# Side-chain swaps in a minibinder against Arabidopsis FKBP53

The starting design was an 87-residue helical minibinder that laid its second and third helices against the peptidyl-prolyl cis-trans isomerase FKBP53 of Arabidopsis thaliana. All structures and binding effects described here were computed, not measured.

Target sequence: SQVRTYPNGLIVEELSMGKPNGKRADPGKTVSVRYIGKLQKNGKIFDSNIGKSPFKFRLGIGSVIKGWDVGVNGMRVGDKRKLTIPPSMGYGVKGAGGQIPPNSWLTFDVELINVQLEHHHHHH

Starting design: GVDEDHEEAKEELRNRGLDKLEELVESGEYEDGSAELNMEMTRAVNRVINELEEEYPEYEGLDDKFDEMHDDVFDAMRKRLRELRRQ

This is the structural model for those sequences.
């Protein structure tokens, strides 16, 4: 599988490819993903939407942790990636809730389920 | 009707989302505008949508309107956060 590494420790690994002509996740678009998030330290799952509706977010605008905005960018529907996310692109020195300790490295297995076209206005 | 049910779902999403936002702000764990806070708000909106789909199976089209509902609620939550932090 193809692996991209970044100077700050982010690793983006292509696990499998979806359809070659599938819709592409680009900044500004709302995307849907299926994922499993684990602490790298011990493999403990802290979050997952397996068996539930896909998780939706707008890519590239900071609505999710930085590792996702970078790591999901460029996926096509059906692609699967493994993201290894340093604390600086995750939840930092504070962590999150009771599940993610301070300074945690995270891994995510992510599948891109759908991409919606960007909309600049809504009907009223 | 379906339109009335969707409006009830939007109102419930808004109320539960705002409740979660207030909880997150009161915790003091996150800085305003941080990606961490935004991630938790995004997770909260997704969780409420999942709950609503289970509670109201007749809302089959709710997922198709997710983008509009998510943006409206998320913008309201961010606006509310800024108001709370400036007081």

On binder helix 2, Met39 nestled against target Val64, Ile65 and Trp68, while Glu36 and Glu40 met target Tyr91. Binder Thr42, Arg43 and Asn46 gathered around target Phe55, and Arg43 paired with target Asp47. On helix 3, Asp63 and Asp71 formed salt bridges with target Lys56 and Arg58, respectively. Each candidate was made from the parent sequence, the best design up to that point.

## E53Q and D71S

Binder Glu53 on helix 2 hydrogen-bonded to target Ser53, and Asp71 paired with target Arg58. With both made neutral, predicted binding was about the same, and the parent sequence stayed. Both contacts vanished, but binder Glu31 gained a salt bridge to target Lys94, which may have compensated.

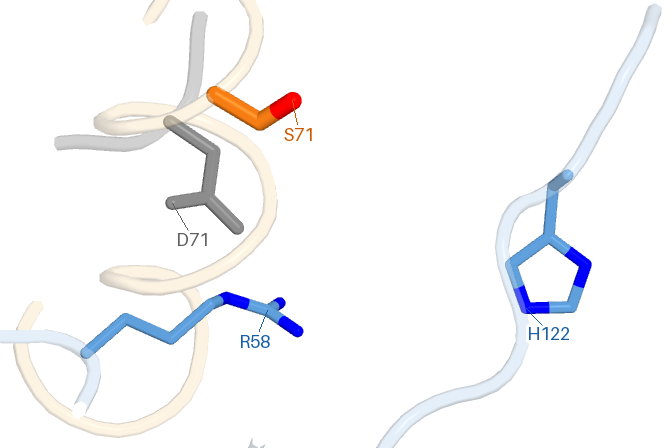
D71S is shown with target Arg58 and His122, with the old side chain gray, the new one orange and target residues blue. These views use one predicted model apiece and draw its polar contacts as dashes; only those that persist from model to model count as bonds in the text.

## D3E and G33R

Neither Asp3 on binder helix 1 nor Gly33 on helix 2 had a steady target contact. This candidate was predicted to bind far more tightly and became the parent sequence. The new residues also lacked steady contacts, but binder Glu29 now reached target Ala96 and the Gly97 backbone, and binder Glu40 rested against target Tyr91. Replacing a flexible glycine may have steadied helix 2, although neither swap was tested alone.

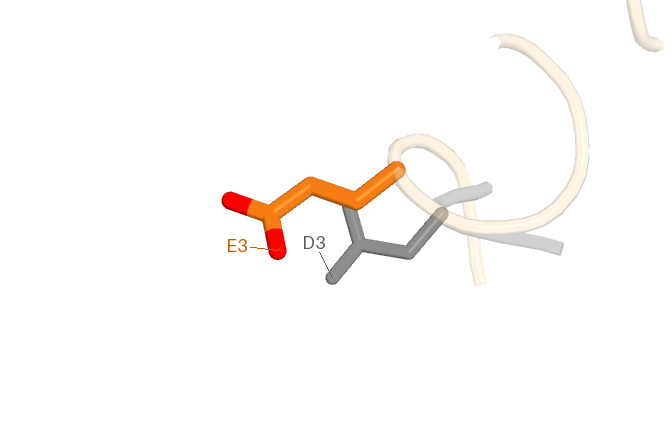
D3E is shown with the old binder laid onto the new pose and no target residue close enough to draw.

## F74H

Phe74 on binder helix 3 made no lasting contact with the target. With histidine there, the modelled interface deteriorated sharply, and the swap was dropped. His74 found no partner, and binder Glu29, Glu40 and Asp63 each lost a contact. The more hydrophobic ring may have helped hold the helices in place.

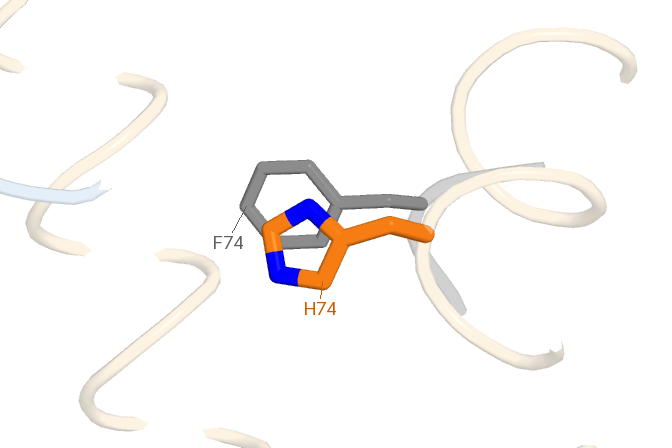
F74H is shown, with no target residue near enough to draw.

## M39G and F66Q

Binder Met39 touched target Val64, Ile65 and Trp68, while Phe66 on helix 3 lay against target Thr30, Lys56 and Phe57. The double swap was predicted to bind far more weakly and was discarded. The binder could no longer be placed reliably, so its contacts were unknown. Losing two large hydrophobic side chains was a plausible cause, but their effects could not be separated.

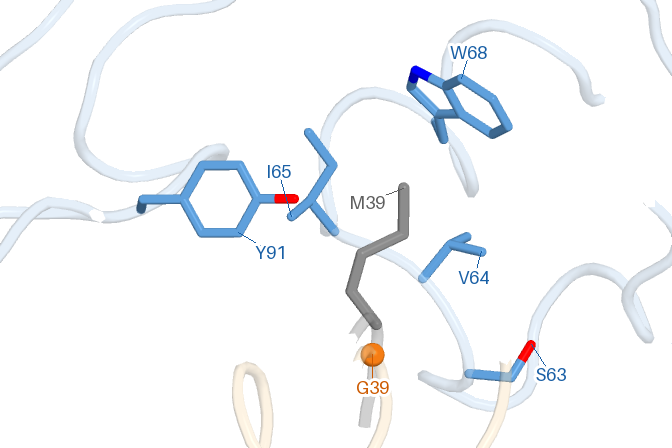
M39G is shown with target Ser63, Val64, Ile65, Trp68 and Tyr91.

## H70D

His70 on binder helix 3 only grazed target Ser63. Aspartate made the modelled interface deteriorate greatly, so histidine stayed. Asp70 held no steady contact, binder Phe66 left target Thr30, and binder Glu29 left target Ala96. The ring may have helped seat helix 3 more than its faint contact suggested.

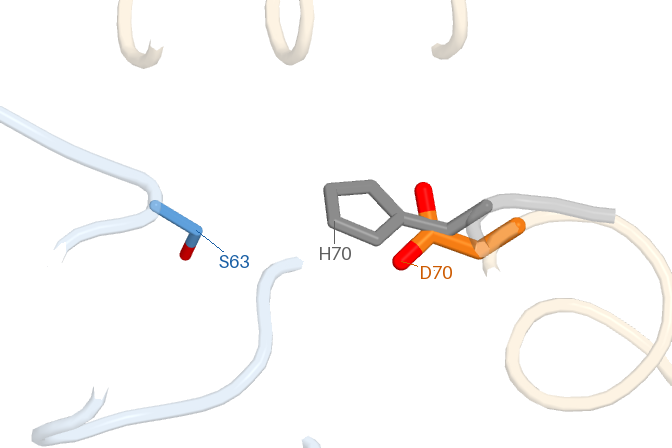
H70D is shown beside target Ser63.

## D67H and D71Y

Asp67 and Asp71 on binder helix 3 both formed salt bridges with target Arg58, and Asp67 also hydrogen-bonded to target Thr30. Predicted binding was much weaker after these swaps, and neither was kept. His67 preserved the hydrogen bond and leaned on target Thr30, Arg58 and Glu118, while Tyr71 merely brushed Arg58, and the pose moved. The added packing apparently could not replace the charge pairing.

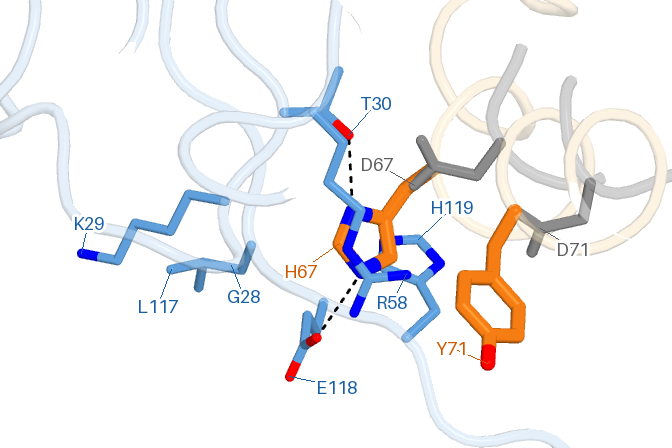
D67H and D71Y are shown with target residues including Thr30, Arg58 and Glu118.

## D63H

Binder Asp63 held target Lys56 through a salt bridge, packing and a backbone hydrogen bond. The histidine candidate was predicted to bind more weakly and was set aside. His63 retained all but the salt bridge, pointing to the negative charge as the useful feature, although binder Glu29 also slipped off target Ala96.

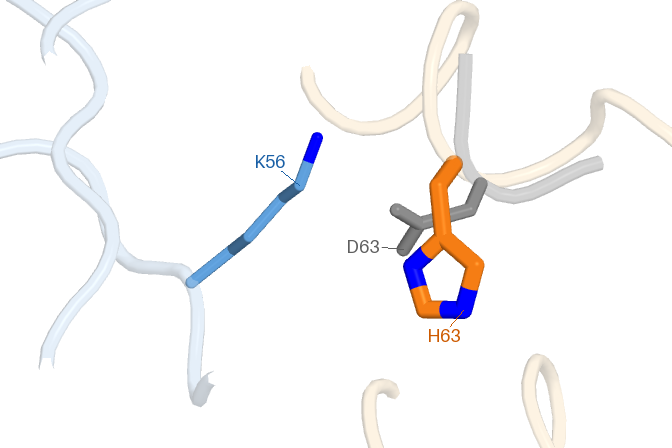
D63H is shown next to target Lys56.

## E36H

Glu36 on binder helix 2 lay against target Tyr91. The modelled interface deteriorated markedly with histidine, and the parent sequence stood. His36 touched target Tyr91 and Ala96, but the binder shifted, and its Gly28 and Glu29 lost their hold on target Lys94, Ala96 and Gly97. A rigid ring may have fitted this loop less well than a flexible glutamate.

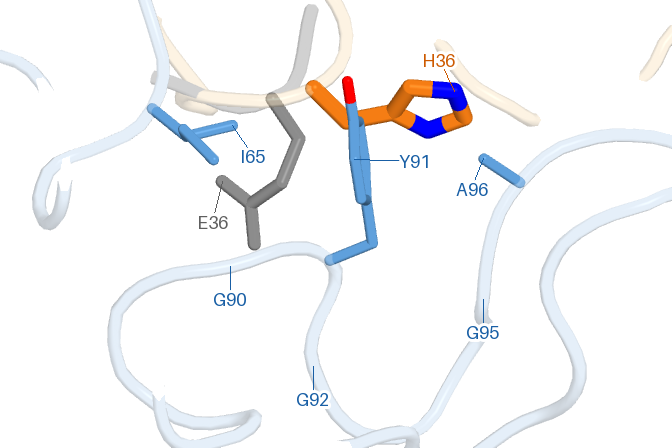
E36H is shown with target residues including Ile65, Tyr91 and Ala96.

## H70M

Binder His70, in light contact with target Ser63, was swapped for methionine. This candidate was predicted to bind far more weakly and was not carried forward. Met70 made no steady contact, and binder Gly28, Glu29 and Asp63 each lost an interaction. Since both an acid and a hydrophobic chain fared poorly, histidine's shape or hydrogen bonding probably mattered.

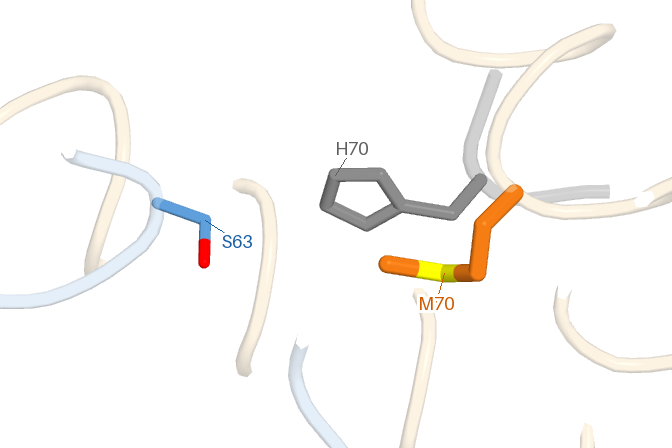
H70M is shown with target Ser63.

## E29A and D71R

Glu29 on binder helix 2 contacted target Ala96 and the Gly97 backbone, and binder Asp71 paired with target Arg58. Together the swaps made the modelled interface deteriorate severely, and both were dropped. Ala29 just skimmed target Lys94, while Arg71 put a positive charge near target Arg58. Repulsion, the lost loop contacts or both could have been responsible.

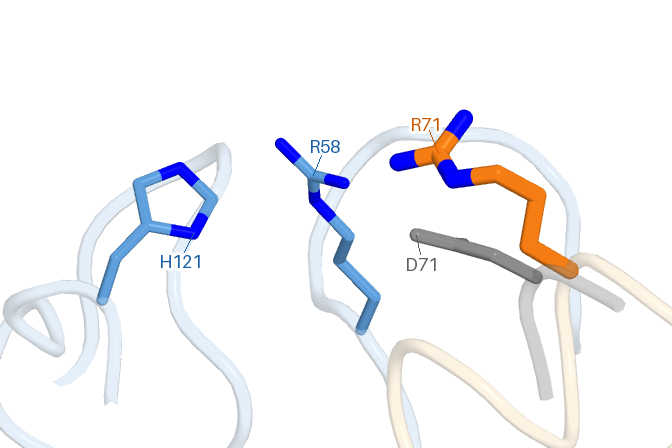
D71R is shown with target Arg58 and His121.

## V45I

Val45 on binder helix 2 had no steady partner on the target. With isoleucine, the design was predicted to bind more weakly, so valine remained. Ile45 had no partner either, and the unchanged contacts offered no explanation.

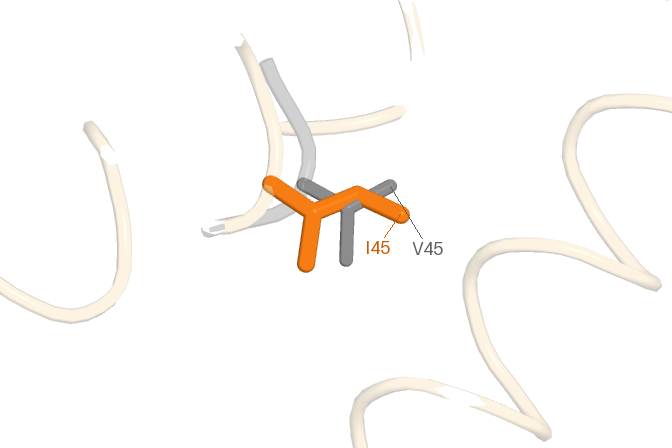
V45I is shown, with no target residue in drawing range.

## E29W

Binder Glu29, which touched target Ala96 and hydrogen-bonded to the Gly97 backbone, became tryptophan. The modelled interface deteriorated substantially, and the swap was rejected. Trp29 held no steady contact, the pose changed, and binder Glu40 came away from target Tyr91. The bulky ring may have been hard to accommodate beside the loop.

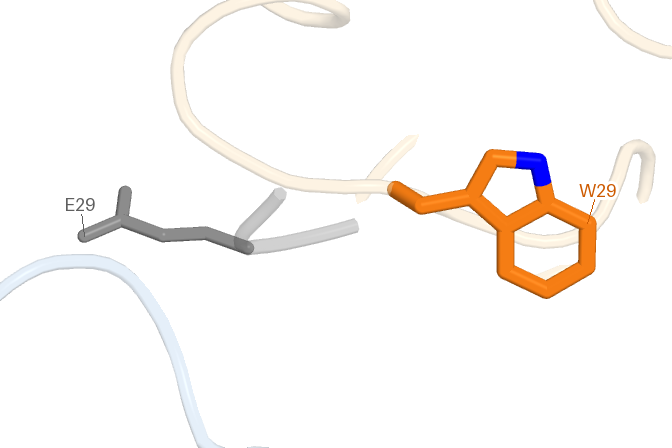
E29W is shown with the old binder laid onto the new pose and no target residue near enough to draw.

## E51R

Glu51 on binder helix 2 made no persistent target contact. With its charge reversed, the candidate was predicted to bind more tightly and became the parent sequence. Arg51 made no steady contact either, but the binder settled differently. Its Asp32 and Arg33 now lay against target Lys94, despite the like charges of arginine and lysine, while its Gly28 and Glu29 gave up their loop contacts. The benefit was probably indirect, perhaps from easing repulsion within this very acidic binder.

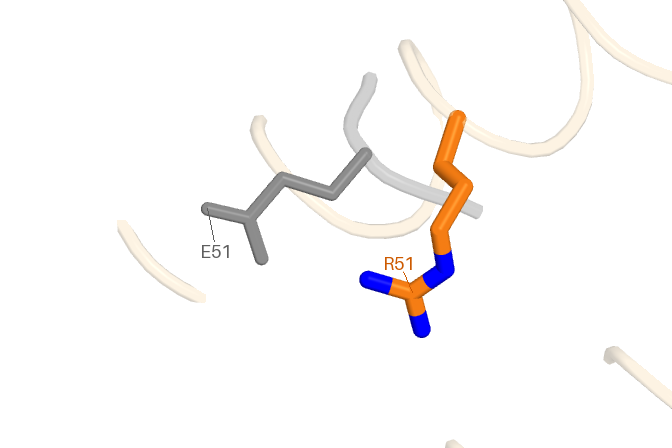
E51R is shown, with no target residue close enough to draw.

## E53S

In the new parent sequence, binder Glu53 had no steady target contact. Serine left the modelled interface essentially unchanged and was not adopted. It gained no contact, suggesting that this position contributed little.

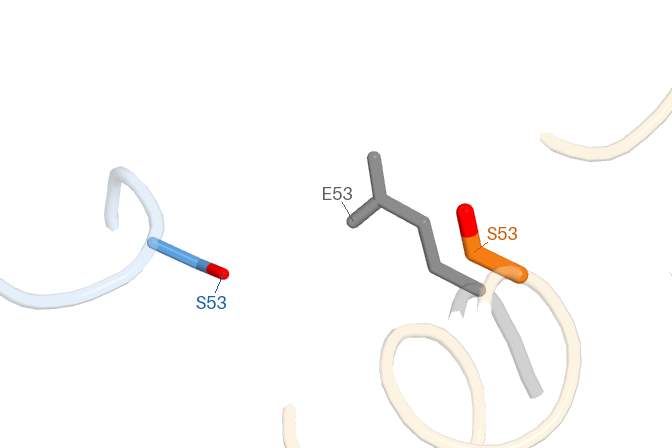
Binder swap E53S is shown with target Ser53.

## E53M

The same unengaged binder Glu53 was swapped for methionine. Predicted binding held about level, and the parent sequence was retained. Met53 also found no partner, consistent with a position that tolerated charged, polar and hydrophobic side chains.

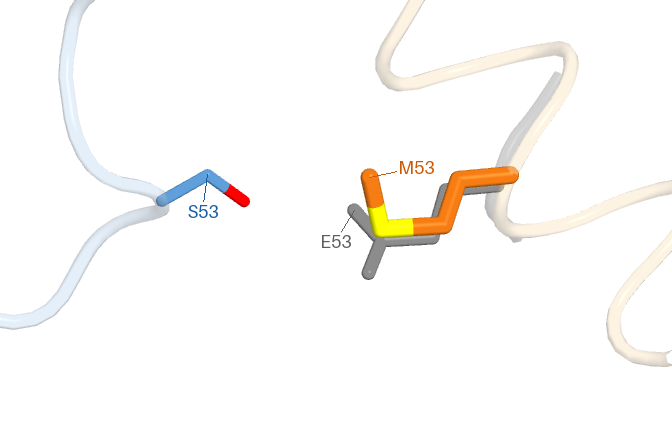
E53M is shown beside target Ser53.

## L62M

Leu62 on binder helix 3 had no lasting contact with the target. The methionine candidate was predicted to bind about as tightly and was not kept. Met62 stayed unengaged, and a new salt bridge from binder Glu53 to target Lys56 brought no evident benefit.

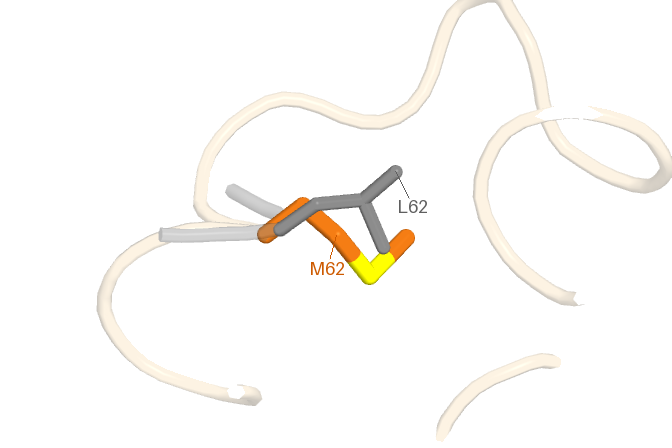
L62M is shown, with no target residue within drawing range.

## The design carrying D3E, G33R and E51R

The best design overall had a confidently modelled interface and was predicted to bind far more tightly than the starting design.

Final sequence: GVEEDHEEAKEELRNRGLDKLEELVESGEYEDRSAELNMEMTRAVNRVINRLEEEYPEYEGLDDKFDEMHDDVFDAMRKRLRELRRQ

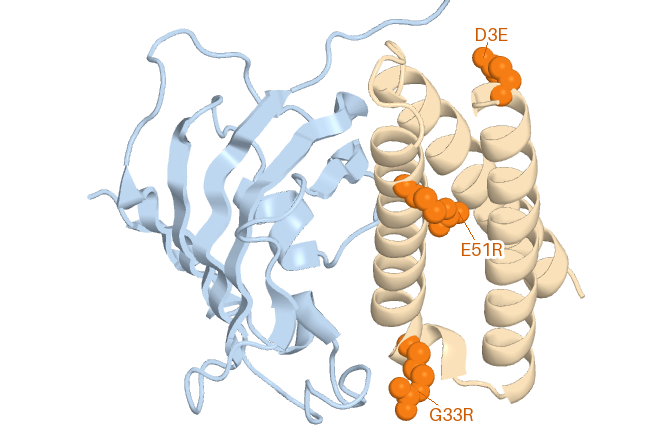
The whole final complex is shown with the target pale blue, the binder pale orange and the side chains changed by D3E, G33R and E51R as orange spheres.

On helix 2, the predictions favored keeping hydrophobic Met39 against target Phe55 and Val64, though it was only swapped together with Phe66, which covered target Thr30, Lys56 and Phe57. Binder Asn38, Thr42 and Asn46 supplied hydrogen bonds to the target backbone, and binder Arg43 paired with target Asp47, but these were never varied. Beside target Tyr91, glutamate was preferred to histidine at binder position 36.

On helix 3, the predictions favored acids facing the target's basic strand: Asp63 for target Lys56, and Asp67 and Asp71 for target Arg58. Losing Asp71 was tolerated in one pairing, whereas candidates that removed both acids near Arg58 or placed an arginine there fared far worse. Binder His70 and Phe74 were also worth preserving, and in the final model the first hydrogen-bonded to target Ser63 while the second rested against it.

The gains came from positions that initially had no steady target contact: Glu3 with Arg33, and then Arg51. The predictions thus favored adjusting the surroundings of an intact interface, while avoiding stripped hydrophobic packing, lost charge pairing at Asp63, tryptophan at binder position 29 and even the modest step to isoleucine at position 45.